# Reading the interface of a minibinder for ArsR

The target is ArsR, an archaeal DNA-binding transcriptional repressor.

Target sequence: MLDKKLPMITRKRSPPPQTGEEKASCREDCREDGPCCEAENTLLRLYGDRSIARERCLRVCSQVKKIDEEQLTEEMRVFRALTDATRLKILRLLSDGELCIVELMLALKRPQSSISHNLSILEDAGLVKERKEGKWCRYRISDEAVYDMLNLAGRLKRK

Starting minibinder sequence: MKRRNFNKLSEELREFLREILSDEEIDEIFSEEDNEEMLEQLEELFEEYGAEGFKRYIRRLQQ

A model of the two together, with the target as the first chain:
């Protein structure tokens, strides 16, 4: 059985005037074997319409360029800080109020350097805050959102 | 070497810690040397709560 060639969809549409002010178009920047040029050609084969394929390619490339790498880095710091059993236990303990390092040492049965190291990671990720009161350093969760993240993660495992 | 910091604690506090911790847990918690500030804070916390208050408090945290 021979397949018919896809019909040409002809739409009377003038190409818009090109503006050369910004390198937002993947087609204009495709000097190399980039995925952007390949994507437009693939979409052209799929839709049979250059205008549709180009519009979708430009939309995706524009959205990729809007990804904030600094934001992504900060989000990764948060998730990496949460990927440890000791740090999760610390956050659970702090949900009921402030604790000092010695209290955490006894609760988790770990030496001071272990507790201090993990608190430093949590603080750098913005998950806990230190409050100095004389010679005592007390820690608390930085925001109720921290507690909410832990609860949501537990619900995901329930099925 | 072992338990050098633990042996610096008052006898009353050491007896209390032996009631709530195993020997392995004590070795782990007090494995580091030269931590006099931590020892002072632990003594002050013990004095603040008293033996029975501190016992209830720590066991609640460990649940």
């Amino acid at each position: 059985m021979l397949d018919k060639k896809l019909p040409m969809i002809t739409r009377k549409r003038s190409p818009p005037p090109q503006t050369g002010e910004e390198k937002a178009s993947c087609r204009e920047d495709c000097r190399e074997d980039g995925p952007c040029c390949e994507a437009e050609n693939t979409l052209l084969r799929l839709y049979g319409d250059r205008s549709i394929a180009r519009e979708r390619c430009l939309r995706v490339c524009s959205q990729v360029k809007k990804i904030d790498e600094e934001q992504l880095t900060e989000e990764m710091r948060v998730f990496r800080a949460l990927t440890d059993a000791t740090r999760l236990k610390i956050l659970r303990l702090l949900s009921d109020g402030e604790l000092c390092i010695v209290e955490l040492m006894l609760a988790l049965k770990r030496p001071q350097s272990s507790i201090s190291h993990n608190l430093s990671i949590l603080e750098d990720a913005g998950l806990v805050k230190e409050r100095k009161e004389g010679k005592w350093c007390r820690y608390r969760i930085s925001d109720e959102a921290v507690y909410d993240m832990l609860n949501l993660a537990g619900r995901l495992k329930r099925k | 070497m072992k338990r050098r910091n633990f042996n610096k604690l008052s006898e009353e506090l050491r007896e209390f810690l032996r009631e709530i911790l195993s020997d392995e847990e004590i070795d782990e918690i007090f494995s580091e040397e030269d931590n006099e500030e931590m020892l002072e804070q632990l003594e002050e916390l013990f004095e603040e709560y008293g033996a029975e208050g501190f016992k209830r408090y720590i066991r609640r945290l460990q649940q």

The site on ArsR includes helical residues Leu93, Val102, Glu103, Met105, Leu106, Ala107, Gln112 and Ser113, loop residues Leu99, Lys109, Arg110, Pro111 and Lys135, and Trp136 on a strand. The binder has 63 residues, so every higher number belongs to the target.

Initially, the binder's third helix and neighboring loops face Lys109 through Ser113, while its fourth and fifth helices cover the hydrophobic surface around Val102 and Leu106. Each variant is built on the current lead, beginning with the starting design, and compared with it. All structures and outcomes here come from computation, not from experiments.

## L21E/E25Q

What happens if loop residue Leu21 gains a negative charge while Glu25 in helix 3 loses one?

Prediction: The variant is expected to bind about as well as the starting design, which remains the lead. Both positions still touch the target's Lys109, and the salt bridge moves from Glu25 to Glu21, plausibly an even trade.

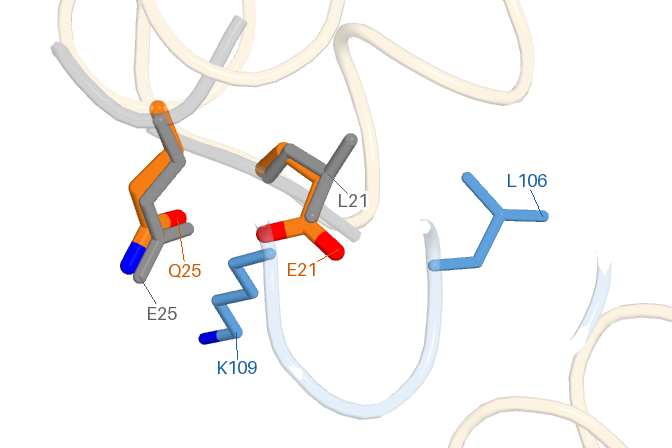
L21E/E25Q beside Leu106 and Lys109, with old side chains gray, new ones orange and target residues blue. Each close-up shows one of several predicted models, with close polar atoms joined by dashes; some don't hold up in repeat predictions, and the text doesn't count them.

## S31K/M38Q

How does the binder fare with lysine at loop position 31 and glutamine at 38 in helix 4?

Prediction: It is expected to be a stronger binder and becomes the current lead. Lys31 rests against Pro111, which serine only grazed. Gln38 trades methionine's contact with Met105 for Val102 and Gln112, and Glu32 gains a hydrogen bond to the Gln112 backbone. Lysine's reach and glutamine's fit at a partly polar edge could both contribute.

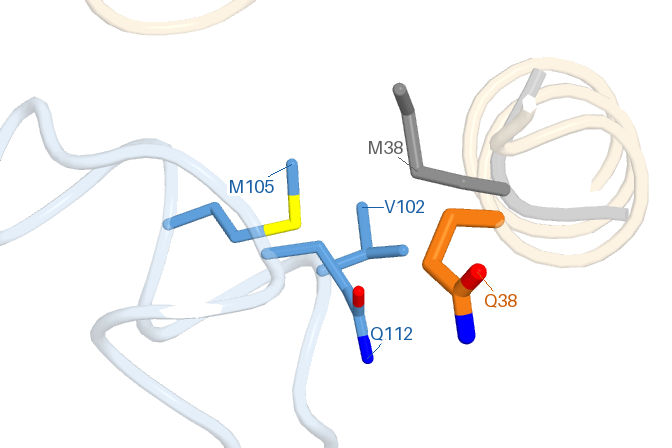
M38Q with Val102, Met105 and Gln112.

## I29V/E32D/L42M

What follows from shortening Ile29 in helix 3 and loop residue Glu32, with methionine replacing Leu42 in helix 4?

Prediction: A stronger binder is expected, and all three substitutions carry forward. Val29 adds Arg110 to its Lys109 contact. Asp32 leaves Pro111 but keeps the hydrogen bonds to Gln112 and Ser113. Met42 reaches Met105 as well as Val102 and Leu106, perhaps because its flexible chain molds to this hydrophobic patch. The credit cannot be divided among them.

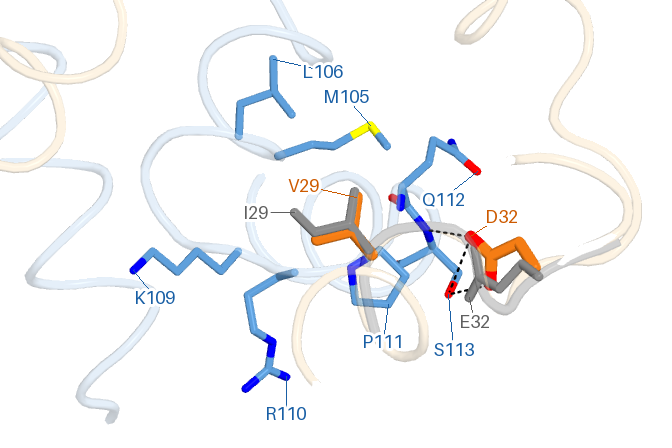
E32D and I29V near the target stretch from Lys109 to Ser113.

## E44L/L61A

Suppose Glu44 in helix 4 becomes leucine and Leu61 in helix 5 becomes alanine?

Prediction: This variant is expected to be a weaker binder and is set aside. Leu44 still meets Trp136 but cannot form the salt bridge with Lys135. Ala61 loses Leu99 and Ala107 and only brushes Leu93, while Gln62 loses its hydrogen bond to the Leu106 backbone. Lost charge pairing or thinner hydrophobic packing could be responsible.

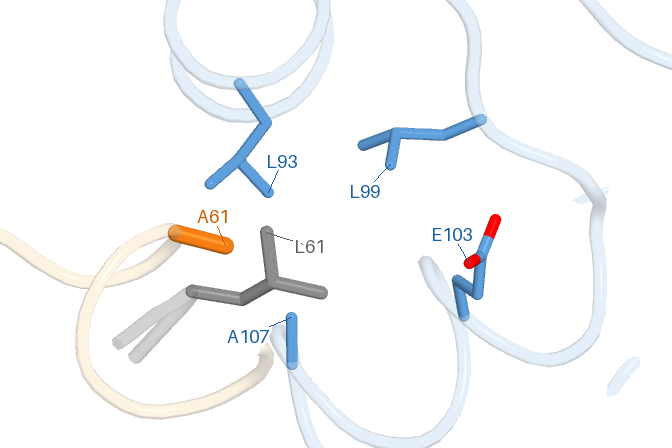
L61A with Leu93, Leu99, Glu103 and Ala107.

## E25D/E40A/L61Y

What about aspartate at 25, alanine at 40 in helix 4, and tyrosine at 61?

Prediction: Weaker binding is expected, so the lead stays. Asp25 preserves the Lys109 salt bridge, and position 40 has no stable target contact either way. Tyr61 keeps Ala107 but exchanges Leu99 for Leu93, and Met42 loses Leu106. The bulky ring may fit this nonpolar corner less well than leucine.

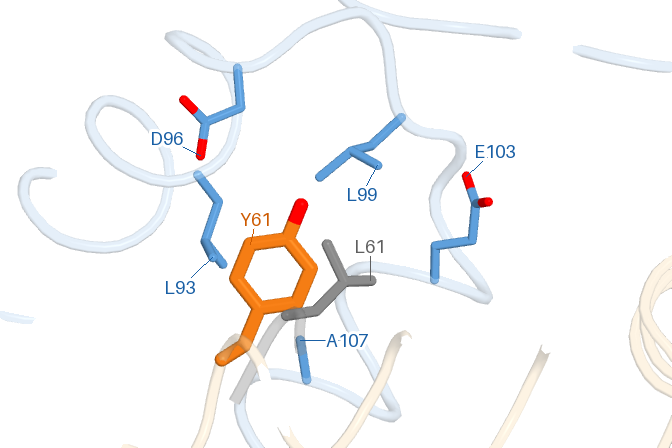
L61Y with Leu93, Leu99, Glu103 and Ala107.

## L21Y/E25W

How do aromatic rings at 21 and 25 affect the design?

Prediction: The result is expected to be a much weaker binder and is dropped. Tyr21 adds packing and a backbone hydrogen bond with Leu106. Trp25 still touches Lys109, without the salt bridge, while Val29 loses Arg110 and Asp32 packs less against Ser113. The large rings may disturb how the binder sits along this target loop.

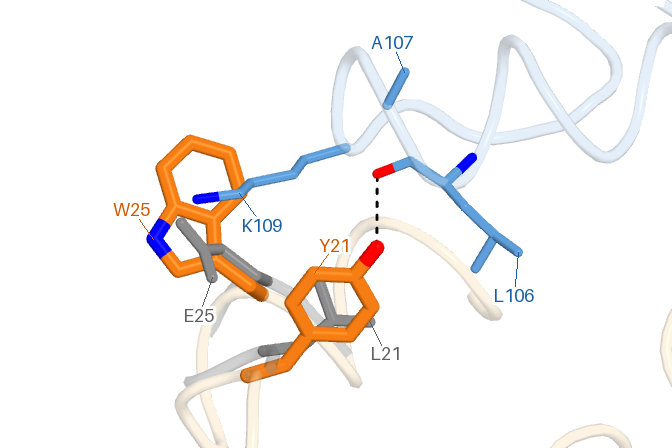
L21Y/E25W with Leu106, Ala107 and Lys109.

## V29Y/E44W/L61K

What if Val29 and Glu44 turn aromatic and Leu61 becomes lysine?

Prediction: A far weaker binder is expected, leaving the lead unchanged. No reliable bound arrangement emerges, so new contacts cannot be described. Crowding near Lys109 and Arg110, removal of the acid paired with Lys135, and a charge beside Leu99 and Ala107 are all possible causes.

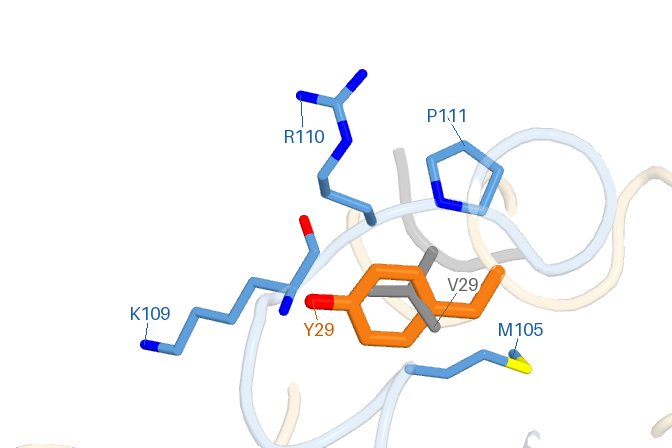
V29Y with Met105, Lys109, Arg110 and Pro111.

## L45I/Y57A

How does isoleucine at 45 in helix 4 combine with alanine at 57 in helix 5?

Prediction: The pair is expected to make a weaker binder and is not kept. Ile45 retains leucine's contacts with Val102 and Trp136, though Met42 loses Leu106. Ala57 gives up both packing and hydrogen bonding with Glu103, suggesting that this target carboxylate benefits from a donor.

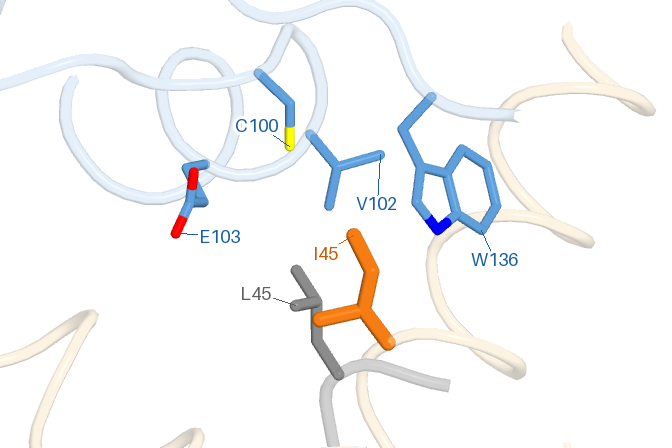
L45I with Cys100, Val102, Glu103 and Trp136.

## F16A/Y57H

What comes of alanine at 16 in helix 2 and histidine at 57?

Prediction: This variant is expected to be a stronger binder and takes over as the current lead. His57 keeps the hydrogen bond to Glu103 without tyrosine's packing. Position 16 has no lasting target contact before or after, but neighboring Leu17 now meets Leu106, while Leu45 loosens from Val102 and Trp136. Removing phenylalanine may let the helices settle differently, although neither substitution is tested alone.

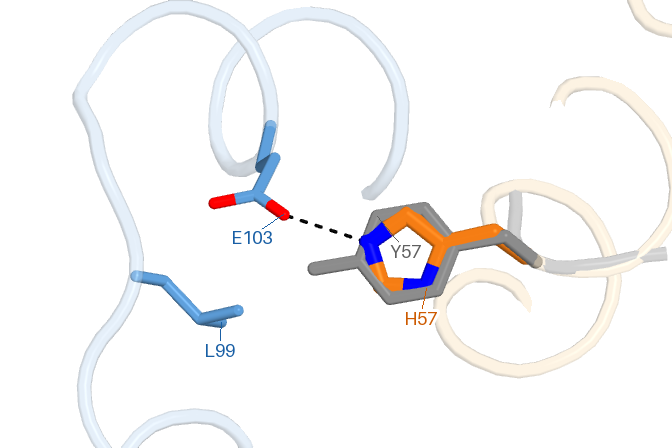
Y57H with Leu99 and Glu103.

## K31E/D32N

What if the loop's Lys31 reverses charge and Asp32 becomes neutral?

Prediction: Little change in binding is expected, and the lead stands. Glu31 touches Pro111 as lysine did, so chain length may matter more than charge there. Asn32 disengages, but the binder's Glu33 takes over the hydrogen bonds to Gln112 and Ser113, apparently compensating.

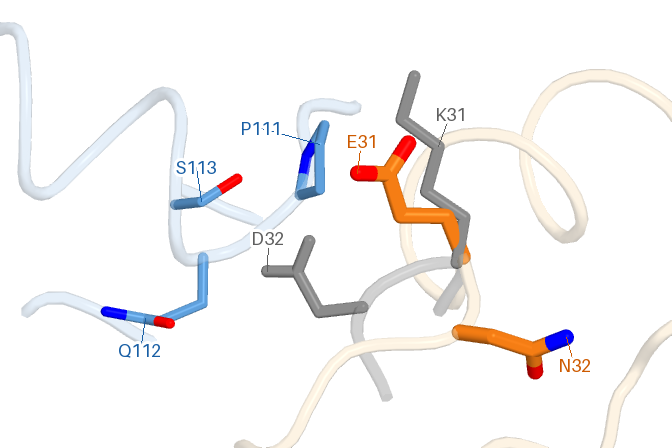
D32N and K31E with Pro111, Gln112 and Ser113.

## D32E/H57Y

How does restoring the original residues at 32 and 57 play out?

Prediction: The variant is expected to be an equally good binder and is not adopted. Glu32 adds packing against Pro111 and Ser113, Tyr57 adds packing against Glu103, and both keep their hydrogen bonds. This hints that the earlier gains owed more to the accompanying substitutions.

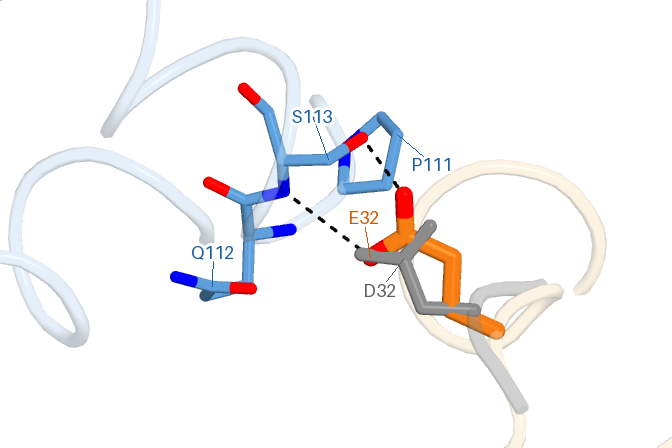
D32E with Pro111, Gln112 and Ser113.

## L17P/E28M

What do proline at 17 in helix 2 and methionine at 28 in helix 3 do?

Prediction: They are expected to yield a weaker binder, so neither is retained. Met28 touches Pro111 as glutamate did, but Pro17 loses Leu106. Farther away, Gln41 and Glu44 lose their polar links to Lys135. Proline lacks a backbone NH and may distort its helix, shifting the interface.

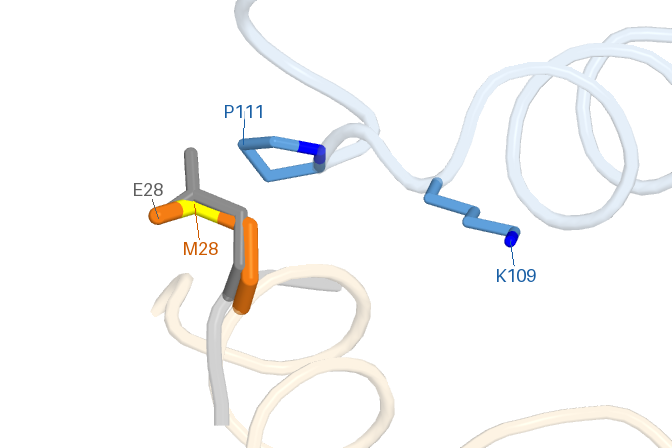
E28M with Lys109 and Pro111.

## Q38L/Q41F

What happens when Gln38 and Gln41 in helix 4 become hydrophobic?

Prediction: Comparable binding is expected, and the lead is unchanged. Leu38 keeps Met105 and Gln112 but loses Val102. Phe41 picks up Val102 and keeps Trp136, while surrendering glutamine's hydrogen bond to the Lys135 backbone. The gains and losses seem to cancel.

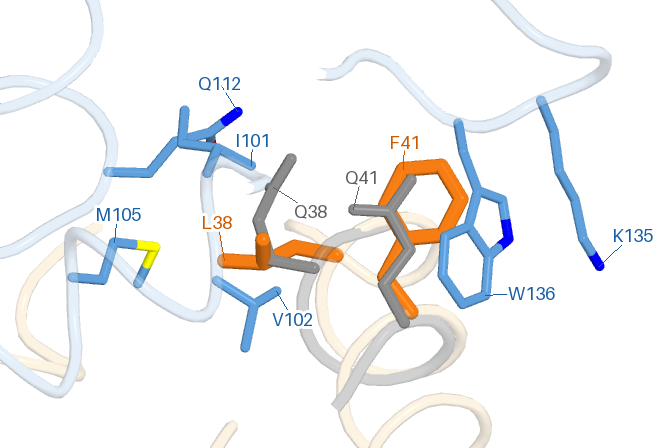
Q38L/Q41F with Val102, Met105, Gln112, Lys135 and Trp136.

## E25D/D32E

What if the acids at 25 and 32 swap lengths?

Prediction: The variant is expected to be neither a stronger nor a weaker binder and is not kept. Asp25 still pairs with Lys109, and Glu32 keeps its hydrogen bonds while adding packing on Pro111 and Ser113. Either acid seems to serve at both positions, which makes E25D an unlikely cause of the E25D/E40A/L61Y setback.

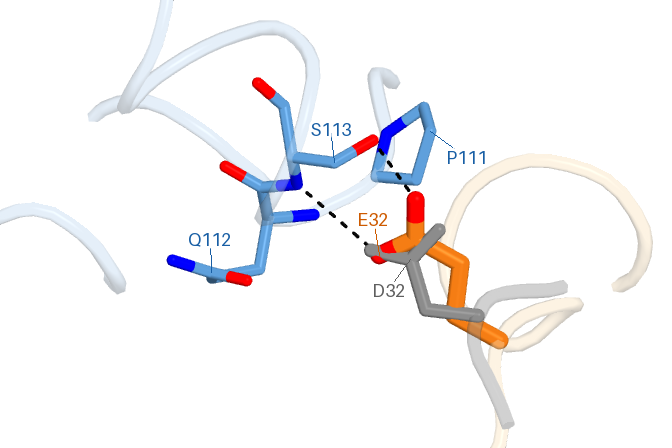
D32E beside Pro111, Gln112 and Ser113.

## E25R/E28M

How does helix 3 respond to arginine at 25 and methionine at 28?

Prediction: Binding is expected to stay about level, as the lead remains in place. Arg25 touches Lys109 without a salt bridge, so that pairing appears dispensable. Met28 keeps Pro111, and Glu33 again replaces Asp32 at Gln112 and Ser113. The tolerance of Met28 here points to proline as the likelier problem in L17P/E28M.

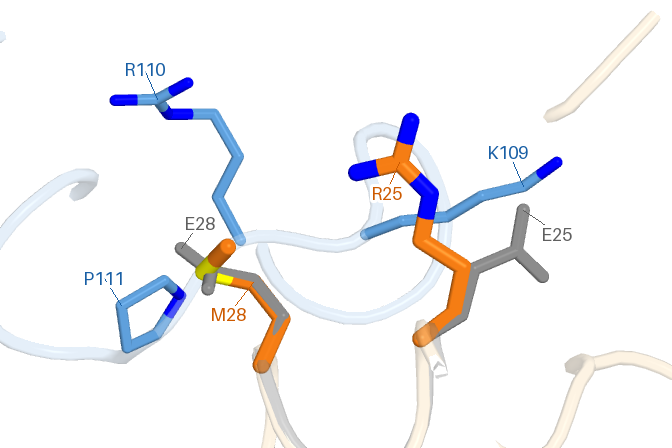
E28M and E25R with Lys109, Arg110 and Pro111.

## E28Q/E37M

What results from neutralizing Glu28 and helix 4's Glu37?

Prediction: A similar binder is expected, and neither substitution carries forward. Gln28 only skims Lys109, Arg110 and Pro111, where glutamate sat against Pro111. Position 37 grazes Lys135 before and after. Both charges appear peripheral.

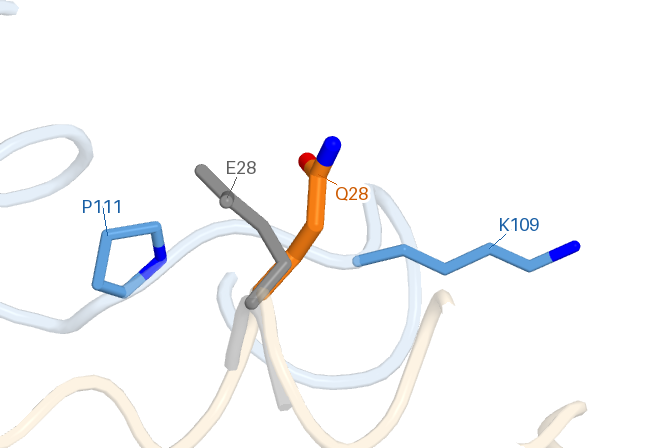
E28Q with Lys109 and Pro111.

## L45N/I58L/L61Y

What about asparagine at 45, with leucine at 58 and tyrosine at 61 in helix 5?

Prediction: This combination is expected to be a weaker binder and is discarded. Asn45, like Leu45, makes only glancing contacts, and Leu58 preserves isoleucine's packing on Leu106. Tyr61 again misses Leu99. Gln62 loses Ala107 and its hydrogen bond to Leu106, and Gln41 loses its bond to Lys135. Tyrosine may displace the helix end, though the other substitutions could contribute.

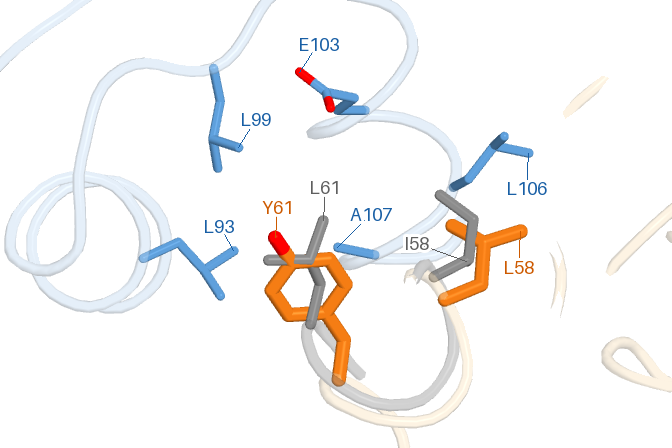
L61Y and I58L with Leu93, Leu99, Glu103, Leu106 and Ala107.

## The resulting design

The best design carries F16A/I29V/S31K/E32D/M38Q/L42M/Y57H. It is expected to be a much stronger binder than the starting design, and its interface is modelled with confidence.

Final sequence: MKRRNFNKLSEELREALREILSDEEIDEVFKDEDNEEQLEQMEELFEEYGAEGFKRHIRRLQQ

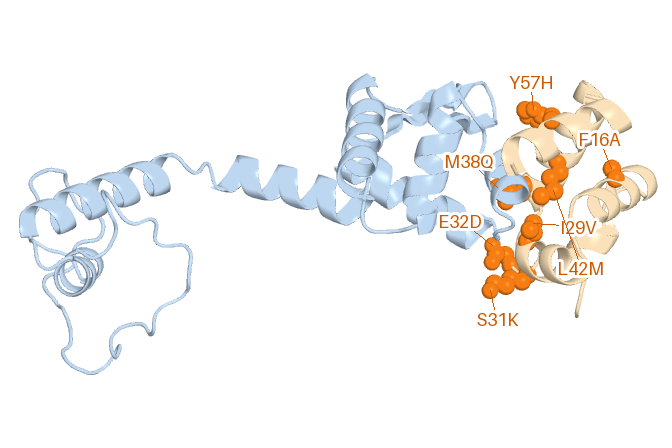
The final complex, with the target pale blue, the binder pale orange and side chains that differ from the start as orange spheres.

## What ArsR wants from a binder

The predictions favor hydrophobic cover for the target's Val102, Met105 and Leu106, centered on the binder's Met42, with Leu17, Phe54 and Ile58 also meeting Leu106. Leu61 suits the corner formed by Leu93, Leu99 and Ala107. Every variant replacing it or Leu45 is predicted to be weaker, though always alongside other substitutions.

Around this core, the models favor a hydrogen-bond donor at 57 for Glu103, an acid at 32 or 33 for Gln112 and Ser113, and glutamate at 44 for Lys135. Gln62 bonds to the Leu106 backbone, compact Val29 fits against Lys109 and Arg110, and a long side chain at 31 reaches Pro111. Charge at 25, 28, 31 and 37 looks negotiable, and 38 and 41 tolerate a hydrophobic pair.

The predictions argue against aromatic bulk at 21, 25 and 29, proline in helix 2, alanine at 57, and a tiny, aromatic or charged side chain at 61.